The target was a cytoplasmic protein from Enterobacterales, or possibly a single domain of it. Its binding site ran across a set of strands, with a helix and several loops alongside, and the binder was a 68-residue miniprotein that met it with two helices.

Target sequence: MQPDARNACYINEGSVTLPAGYCDRTVNVFTTGGSESPFALNIARDTPEDGESLPDYVRRQVGLLEKNLRKYRVSRHSVAEVGELKIPAEIIEATYMADRRQVWQRQLAIYHGDRVLIFTATATAAFTAQQNADWEQWVNSFRPGARDHV

Starting binder sequence: SKKKRKNDMAKYSIEFWALIQRIDSLEKQLRENPDEDEEVRREKRRALRRVKRALRRLEREAAEALDQ

Here is the predicted structure of the unmutated complex.
């Protein structure tokens, strides 16, 4: 028997019902299309473990990345509140080596419903001032879907 | 025509998340089900090795694109 209403999967254009056993692994990706200094933004979804607080989720995720990425190093871990609703968030700034190239990554995690939303900015160089401004505007623009209407 | 390669951090970011989440899931399954049938556990360990190799391949491909 299928468990619950979580089988409904919403997309911008509407919704589908997923077959039994399928999980929604949607990632939204946003780029400018520039070629030499790409700055990619994405929103991923994850499910925390039962009873796992957001700080504990982030610690576990950092551990996973440390184990599986080469030379992963957190340069800053901070807490914040995002958007007009002041949603509690954890922010991780890190670098790692993708083969022989350094990657700069900034991730912001929030809980929403029974999911974790993870906002990630990824670049192949340290973030520029404009990229930092874009990051701040983007994450602070988040509004939960309960306020969606025209 | 010679392949044009661009650094596509969008593709990297999507595939990265998929691979990291698969590693996490497989490691969790093995950790939390120590008494599971040995053939099933062996299949999960093989899958885990494949996913870790895919992550390294993704990293190499991204690095090669930047070197062009």
């Amino acid at each position: 028997m299928q468990p619950d209403a979580r089988n409904a999967c919403y997309i911008n254009e509407g919704s589908v019902t997923l077959p039994a056993g399928y999980c929604d692994r949607t990632v939204n990706v946003f780029t400018t299309g520039g070629s030499e200094s790409p700055f990619a933004l994405n929103i991923a979804r994850d499910t925390p473990e039962d009873g796992e607080s957001l700080p504990d989720y982030v610690r576990r995720q950092v551990g996973l990345l440390e184990k599986n990425l080469r030379k992963y190093r957190v340069s800053r871990h901070s807490v914040a509140e995002v958007g007009e609703l002041k949603i509690p968030a954890e922010i991780i700034e890190a670098t790692y080596m993708a083969d022989r190239r350094q990657v700069w990554q900034r991730q912001l995690a929030i809980y929403h419903g029974d999911r974790v939303l993870i906002f990630t900015a990824t670049a192949t160089a340290a973030f520029t001032a404009q990229q930092n401004a874009d990051w701040e505007q983007w994450v602070n623009s988040f509004r939960p879907g309960a306020r969606d209407h025209v | 025509s010679k392949k044009k390669r661009k650094n596509d951090m969008a593709k990297y970011s999507i595939e990265f998340w998929a691979l990291i989440q698969r590693i996490d899931s497989l490691e969790k399954q093995l950790r939390e089900n120590p008494d599971e049938d040995e053939e099933v556990r062996r299949e999960k360990r093989r899958a885990l090795r494949r996913v870790k190799r895919a992550l390294r391949r993704l990293e190499r491909e991204a690095a090669e694109a930047l070197d062009q």

At the outset, the binder's first helix laid M9, I14 and W17 on the target's strands, and F16, I20 and I23 against the stretch from L64 to L69. Its second helix met the target's loops around R70 and D99 to R101. All structures and binding changes here came from a computational model, and none was measured. Each mutant was built on the best design so far, the baseline, and compared with it.

## Mutant 1: positions 14 and 20

When I to H at position 14 and I to V at position 20 were introduced, predicted binding was greatly weakened. In the baseline, I14 lay on the target's V29, and I20 on its L64 and L65. The mutant could not be placed reliably, so a loss of hydrophobic packing was only a guess at the cause.

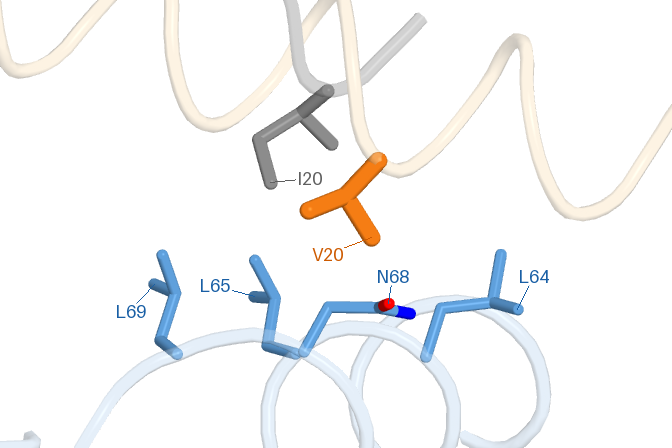
I to V at position 20, with the old side chain gray, the new one orange, and the target's L64, L65, N68 and L69 blue. In every panel, a dashed line is a polar contact in that particular model; the text follows the consensus of the predictions, so the two can differ.

## Mutant 2: positions 55 and 64

Honestly, L to F at position 55 with E to L at position 64 looked like a large step backward in the model. On the binder's second helix, L55 had only grazed the target's N68 and L69, and E64 its R100. Such light contacts did not explain why the complex became uncertain.

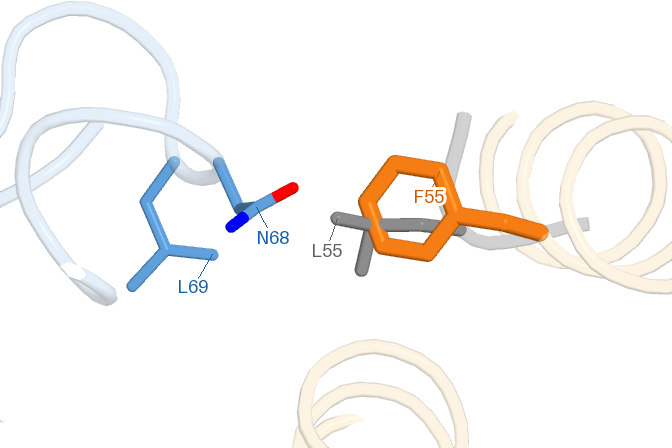
L to F at position 55, beside the target's N68 and L69.

## Mutant 3: positions 6 and 13

K to S at position 6 with S to N at position 13 gave a loss in predicted affinity. The binder's K6 had brushed the target's G33, and S13 its A40 and N42. Asparagine may have been too large so near the strands, but there was no trustworthy pose to check.

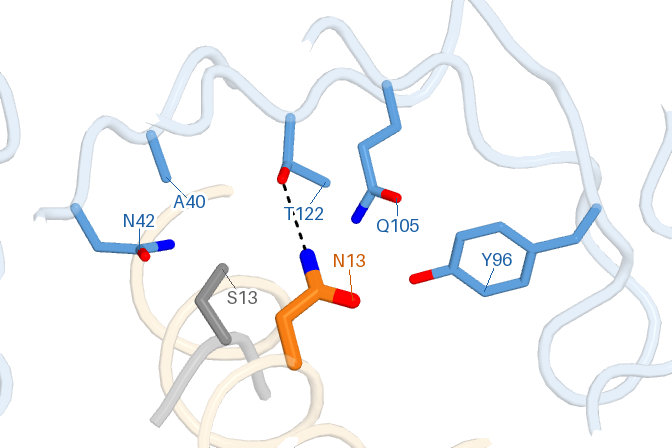
S to N at position 13, with the target's A40, N42, Q105 and T122.

## Mutant 4: positions 27 and 59

With E to W at position 27 and E to V at position 59 set against the baseline, the predicted advantage went heavily to the baseline. Both glutamates had formed salt bridges, E27 with the target's K67 and E59 with its R70. No convincing complex emerged, perhaps because neutral side chains left those positive charges without partners.

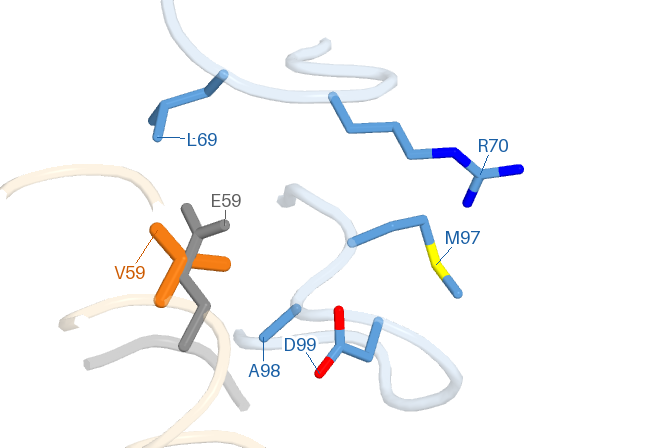
E to V at position 59, near the target's R70, A98 and D99.

## Mutant 5: positions 12 and 56

After Y to S at position 12 and R to K at position 56, computed affinity was sharply reduced. The binder's Y12 had hydrogen-bonded to the target's Y96, and R56 to the backbone of its N68. Serine lacks tyrosine's reach and lysine has fewer donors than arginine, so either bond could have suffered, though the new arrangement was unresolved.

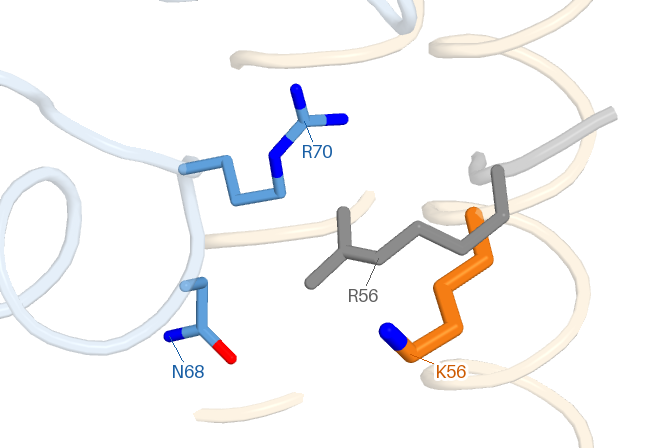
R to K at position 56, beside the target's N68 and R70.

## Mutant 6: positions 55 and 56

When L to A at position 55 and R to D at position 56 went into the baseline, modelled binding became much weaker. Aspartate removed a positive charge close to the target's R70, yet the binder found no dependable placement. Arginine's packing on R70 and its backbone hydrogen bond may have outweighed the repulsion, or the loss of leucine may have mattered.

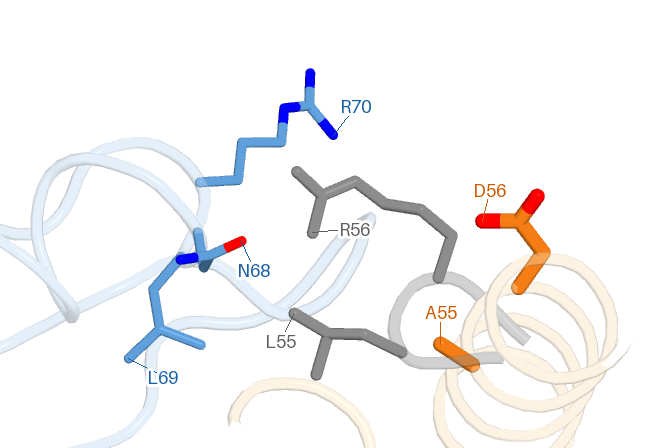
R to D at position 56 and L to A at position 55, with the target's N68, L69 and R70.

## Mutant 7: position 65

A to L at position 65 looked, frankly, like a step backward for predicted binding. The binder's A65 had no consistent contact with the target, and the mutant's pose was uncertain, so the contacts offered no explanation. The starting design remained the baseline.

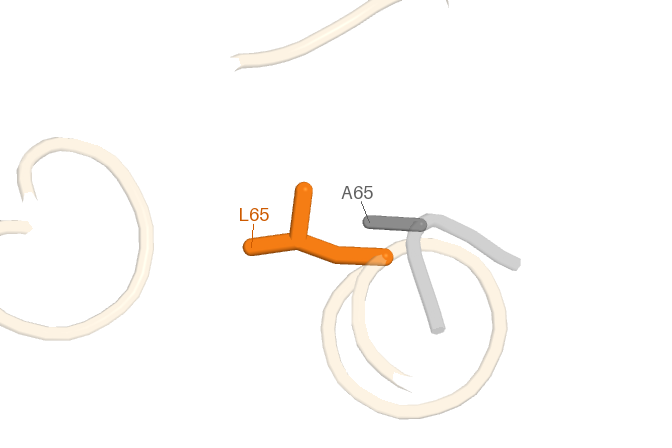
A to L at position 65, with no target residue close enough to draw.

## Mutant 8: position 16

F to I at position 16 gave a large gain in predicted affinity and became the baseline. Phenylalanine had rested on the target's L69, whereas isoleucine only skimmed L69 and Y96. Elsewhere, the binder's M9 reached the target's V103, I14 reached its V27, and S13 hydrogen-bonded to its N42. Hydrogen bonds from the binder's Y12, W17 and Q21 to the target's Y96, N42 and R45 backbone, respectively, disappeared. My reading was that removing the bulky ring let the first helix settle differently on the strands, a fit worth more than the bonds it cost.

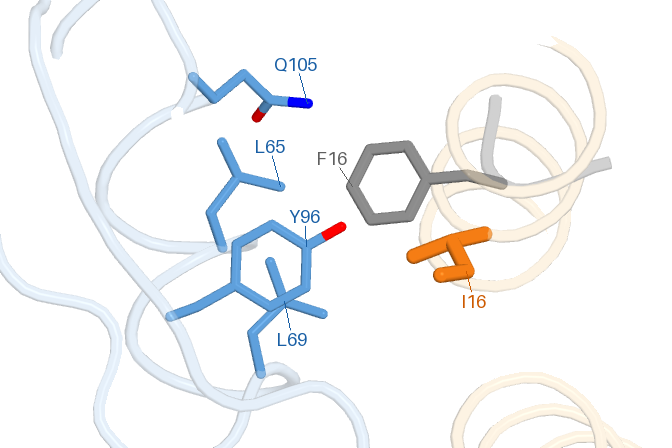
F to I at position 16, among the target's L65, L69, Y96 and Q105.

## Mutant 9: positions 13 and 14

Comparing S to A at position 13 plus I to N at position 14 with the baseline, the model favored the baseline. Alanine still touched the target's T122 but had no hydroxyl to bond with its N42. Asparagine lay against the target's V27 and V29, where isoleucine had met V27 and N42. Valine side chains cannot satisfy an amide's hydrogen bonds, which may have contributed.

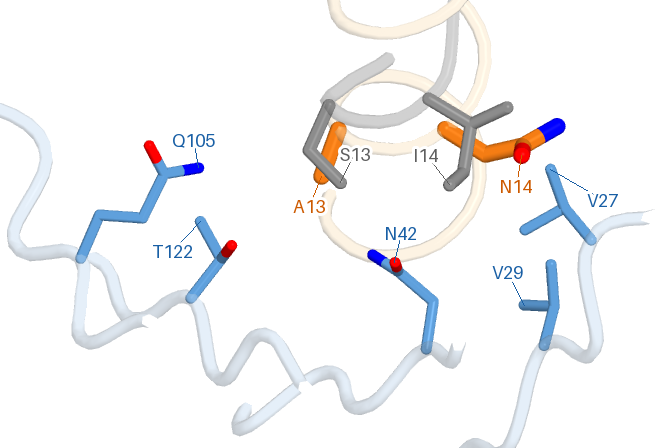
I to N at position 14 and S to A at position 13, with the target's V27, V29, N42 and T122.

## Mutant 10: positions 14 and 21

After I to L at position 14 and Q to F at position 21, predicted affinity fell steeply. The binder's I14 had sat on the target's V27 and N42, and Q21 had hydrogen-bonded to its Q61. Phenylalanine cannot make that bond, a plausible cost, but the mutant docked too uncertainly to show what either mutation did.

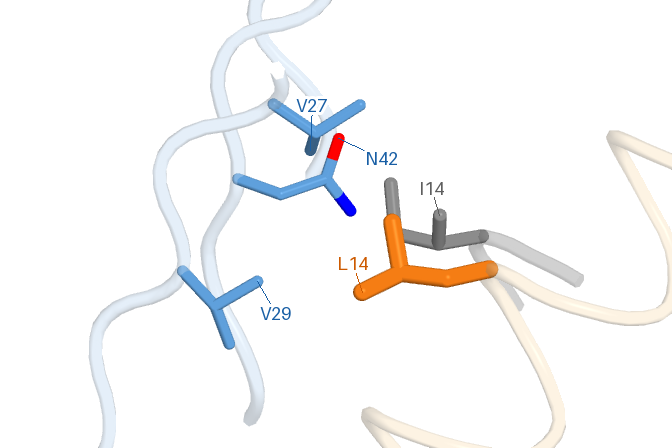
I to L at position 14, beside the target's V27, V29 and N42.

## Mutant 11: position 20

When I to V at position 20 was introduced alone, predicted binding was essentially unchanged, and the baseline kept isoleucine. Valine held the same contacts with the target's L64, N68 and L69, suggesting that this patch tolerated one carbon less. The binder's K6 picked up the target's S35, while S13 lost its bond to the target's N42 and W17 its contact with the target's D46.

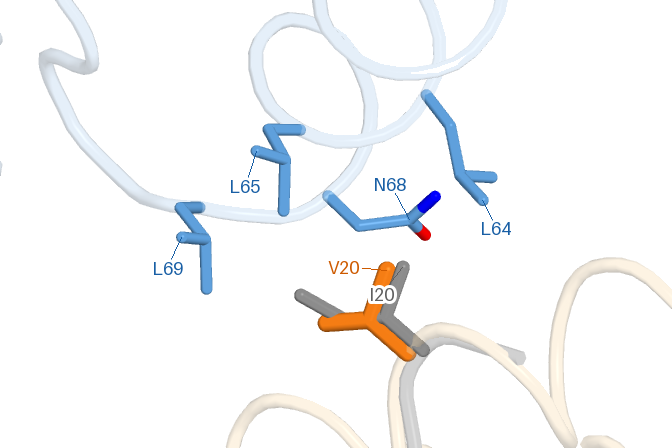
I to V at position 20, against the target's L64, L65, N68 and L69.

## Mutant 12: positions 17 and 24

Honestly, W to Y at position 17 with D to V at position 24 looked like a major setback in the prediction. The binder's W17 had leaned on the target's D46, and D24 on its L64. Tyrosine covers less surface and valine is a poor helix former; without a credible pose, both remained possible causes.

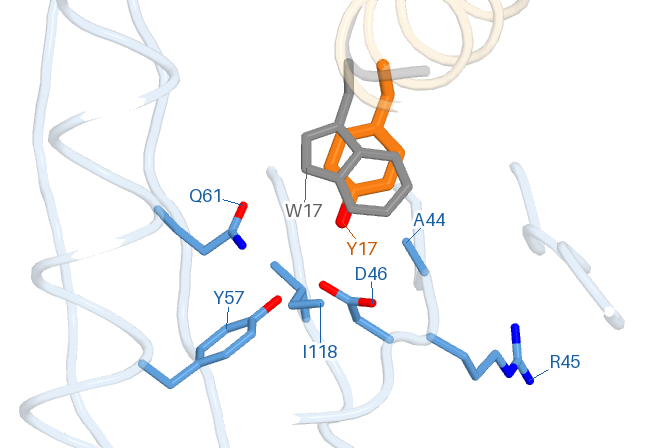
W to Y at position 17, with the target's A44, D46, Q61 and I118.

## Mutant 13: positions 24 and 55

D to P at position 24 with L to F at position 55 brought a large loss of predicted affinity. The binder's D24 had contacted the target's L64, while L55 hardly reached its N68. The new complex was poorly defined. Proline may have disrupted the first helix, though F55 had also appeared in an earlier losing pair.

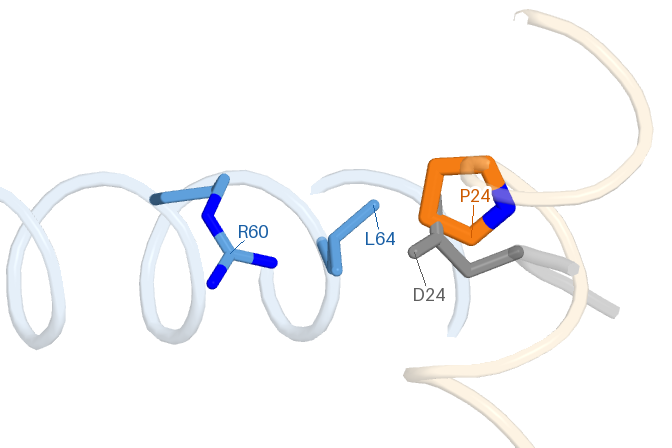
D to P at position 24, beside the target's R60 and L64.

## Mutant 14: positions 7 and 17

For N to L at position 7 plus W to Y at position 17 versus the baseline, the predicted advantage lay with the baseline. Position 7 gave up a faint contact with the target's E36, and the binder's M9 came off the target's V103. Tyrosine scarcely reached the target's D46, where tryptophan had packed, suggesting that the larger ring filled this spot better.

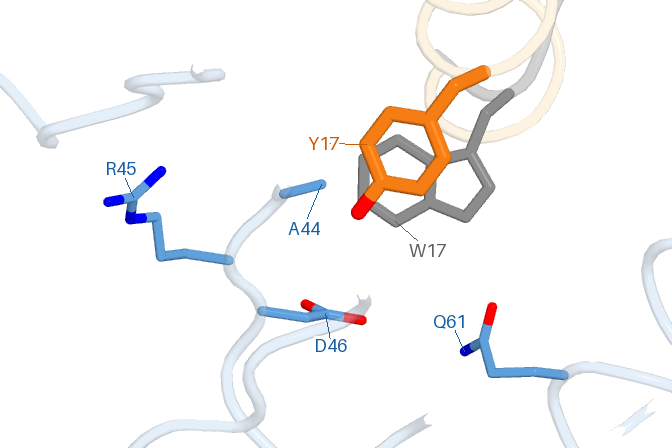
W to Y at position 17, near the target's A44, R45, D46 and Q61.

## Mutant 15: position 27

After E to L at position 27, computed affinity was greatly reduced. Leucine could not replace the glutamate's salt bridge to the target's K67, and the model no longer placed the binder with confidence. Because this mutation came alone, it was the most direct hint that K67 needed an acidic partner.

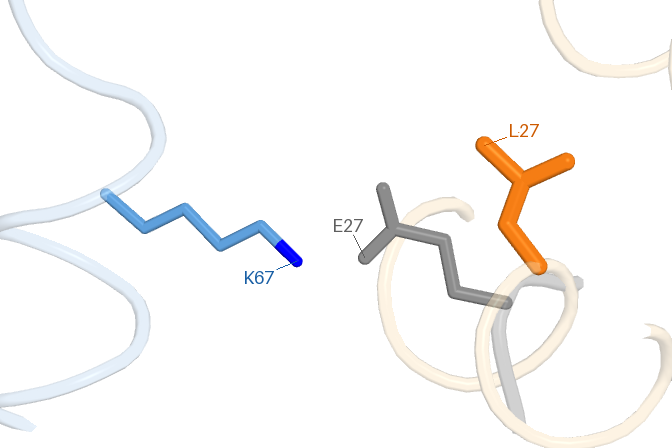
E to L at position 27, with the mutant laid onto the earlier design's pose beside the target's K67.

## Mutant 16: positions 14 and 64

When I to T at position 14 and E to L at position 64 were introduced, predicted binding weakened greatly. Threonine kept isoleucine's contact with the target's V27 but not with its N42, and position 64 made no lasting contact before or after. So small a change did not account for the size of the drop.

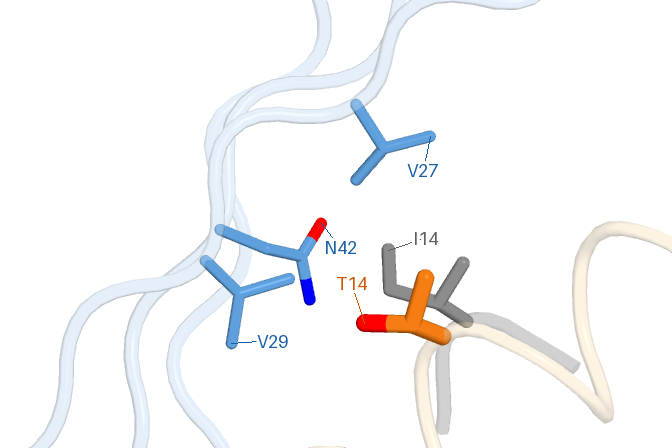
I to T at position 14, with the target's V27, V29 and N42.

## Mutant 17: positions 7 and 59

N to S at position 7 with E to Y at position 59 looked like a long step backward in modelled binding. The binder's N7 had just grazed the target's E36, while E59 lay against its A98. A bulky neutral ring may have suited the neighborhood of the target's R70 poorly, but no reliable structure showed this.

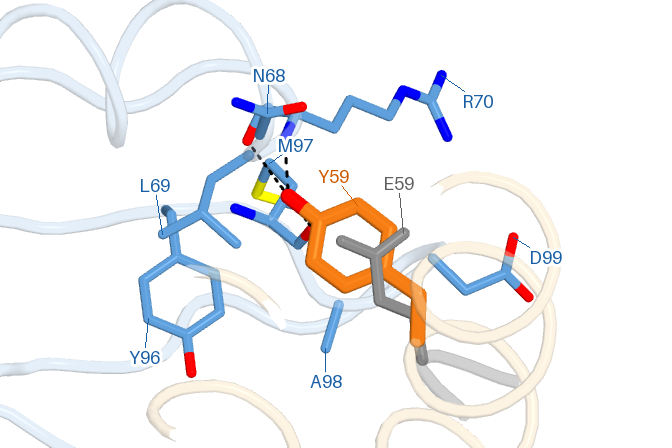
E to Y at position 59, near the target's R70, Y96, A98 and D99.

## Mutant 18: positions 14 and 66

I to H at position 14 with L to I at position 66 gave a gain in predicted affinity, and both were carried forward. Histidine stayed on the target's V27 but left its N42. Isoleucine kept leucine's packing against the target's R101 and T124, without the backbone hydrogen bond to R101. The binder's K6 gained the target's S35, and S13 lost its bond to the target's N42.

These contacts did not explain the gain, and neither mutation could be credited alone. H14 had also been in the first mutant, which fared badly with a different partner mutation and baseline, so context seemed to matter.

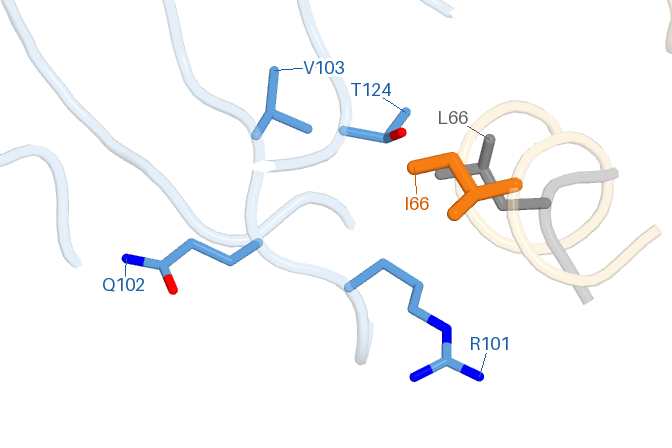
L to I at position 66, with the target's R101, Q102, V103 and T124.

## Mutant 19: positions 11 and 62

With K to E at position 11 and A to F at position 62 set against the baseline, the predicted advantage went to the mutant, and both were kept. The binder's K11 had made no stable contact, whereas glutamate lay on the target's V29. Alanine had hardly reached the target's A98, whereas phenylalanine covered A98 and V103, plausibly filling spare hydrophobic space.

The binder's M9 traded the target's V103 for A123, A10 met its V29, W17 met its I118, and K6 left its S35. Broader packing probably helped, though each mutation's share was unknown.

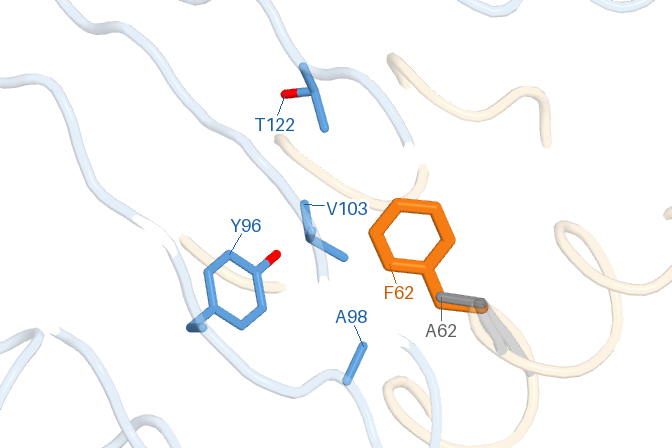
A to F at position 62, among the target's Y96, A98, V103 and T122.

## The resulting design and the target's preferences

Mutant 19 was the best design overall, with a confidently modelled interface and far better predicted binding than the start. It carried K to E at position 11, I to H at position 14, F to I at position 16, A to F at position 62 and L to I at position 66.

Final binder sequence: SKKKRKNDMAEYSHEIWALIQRIDSLEKQLRENPDEDEEVRREKRRALRRVKRALRRLEREFAEAIDQ

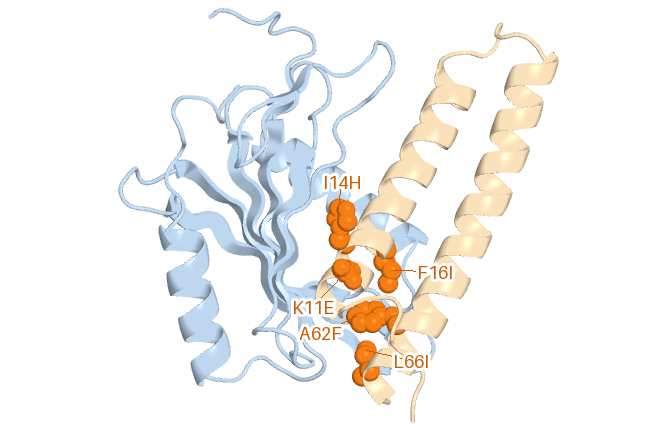
The whole final complex, with the target pale blue, the binder pale orange and side chains that differ from the start as orange spheres.

The predictions favored a first helix that fitted closely along the target's strands. The binder's M9 lay on the target's P38 and T122 to T124, a small polar S13 hydrogen-bonded to its Q105 and T122, and the large ring of W17 covered its A44, D46 and I118. Position 20 took either isoleucine or valine against the target's leucine-rich patch. The clearest single lesson was position 16, where isoleucine was much preferred to phenylalanine despite touching less. On the second helix, the favored design placed an aromatic at 62 over the target's A98 and V103 and an aliphatic at 66 against its R101 and T124, although these mutations, like those giving E11 and H14, were only tested in pairs.

Around that core, the predictions favored complementary polar groups. The binder's Q21 bonded to the target's Q61, and its D24, E27, K28 and E59 paired with the target's R60, K67, E49 and R70, respectively, while D67 met the target's R100 and R101.

The best-supported things to avoid were a return to phenylalanine at 16 and leucine at 27 or 65. Paired mutations also cautioned, less directly, against shrinking Y12 or W17, replacing S13, Q21, R56 or E59, and putting proline in the first helix. Adding hydrophobic bulk was no general recipe for better predicted binding, and it seemed most promising where nonpolar target surface lay within reach.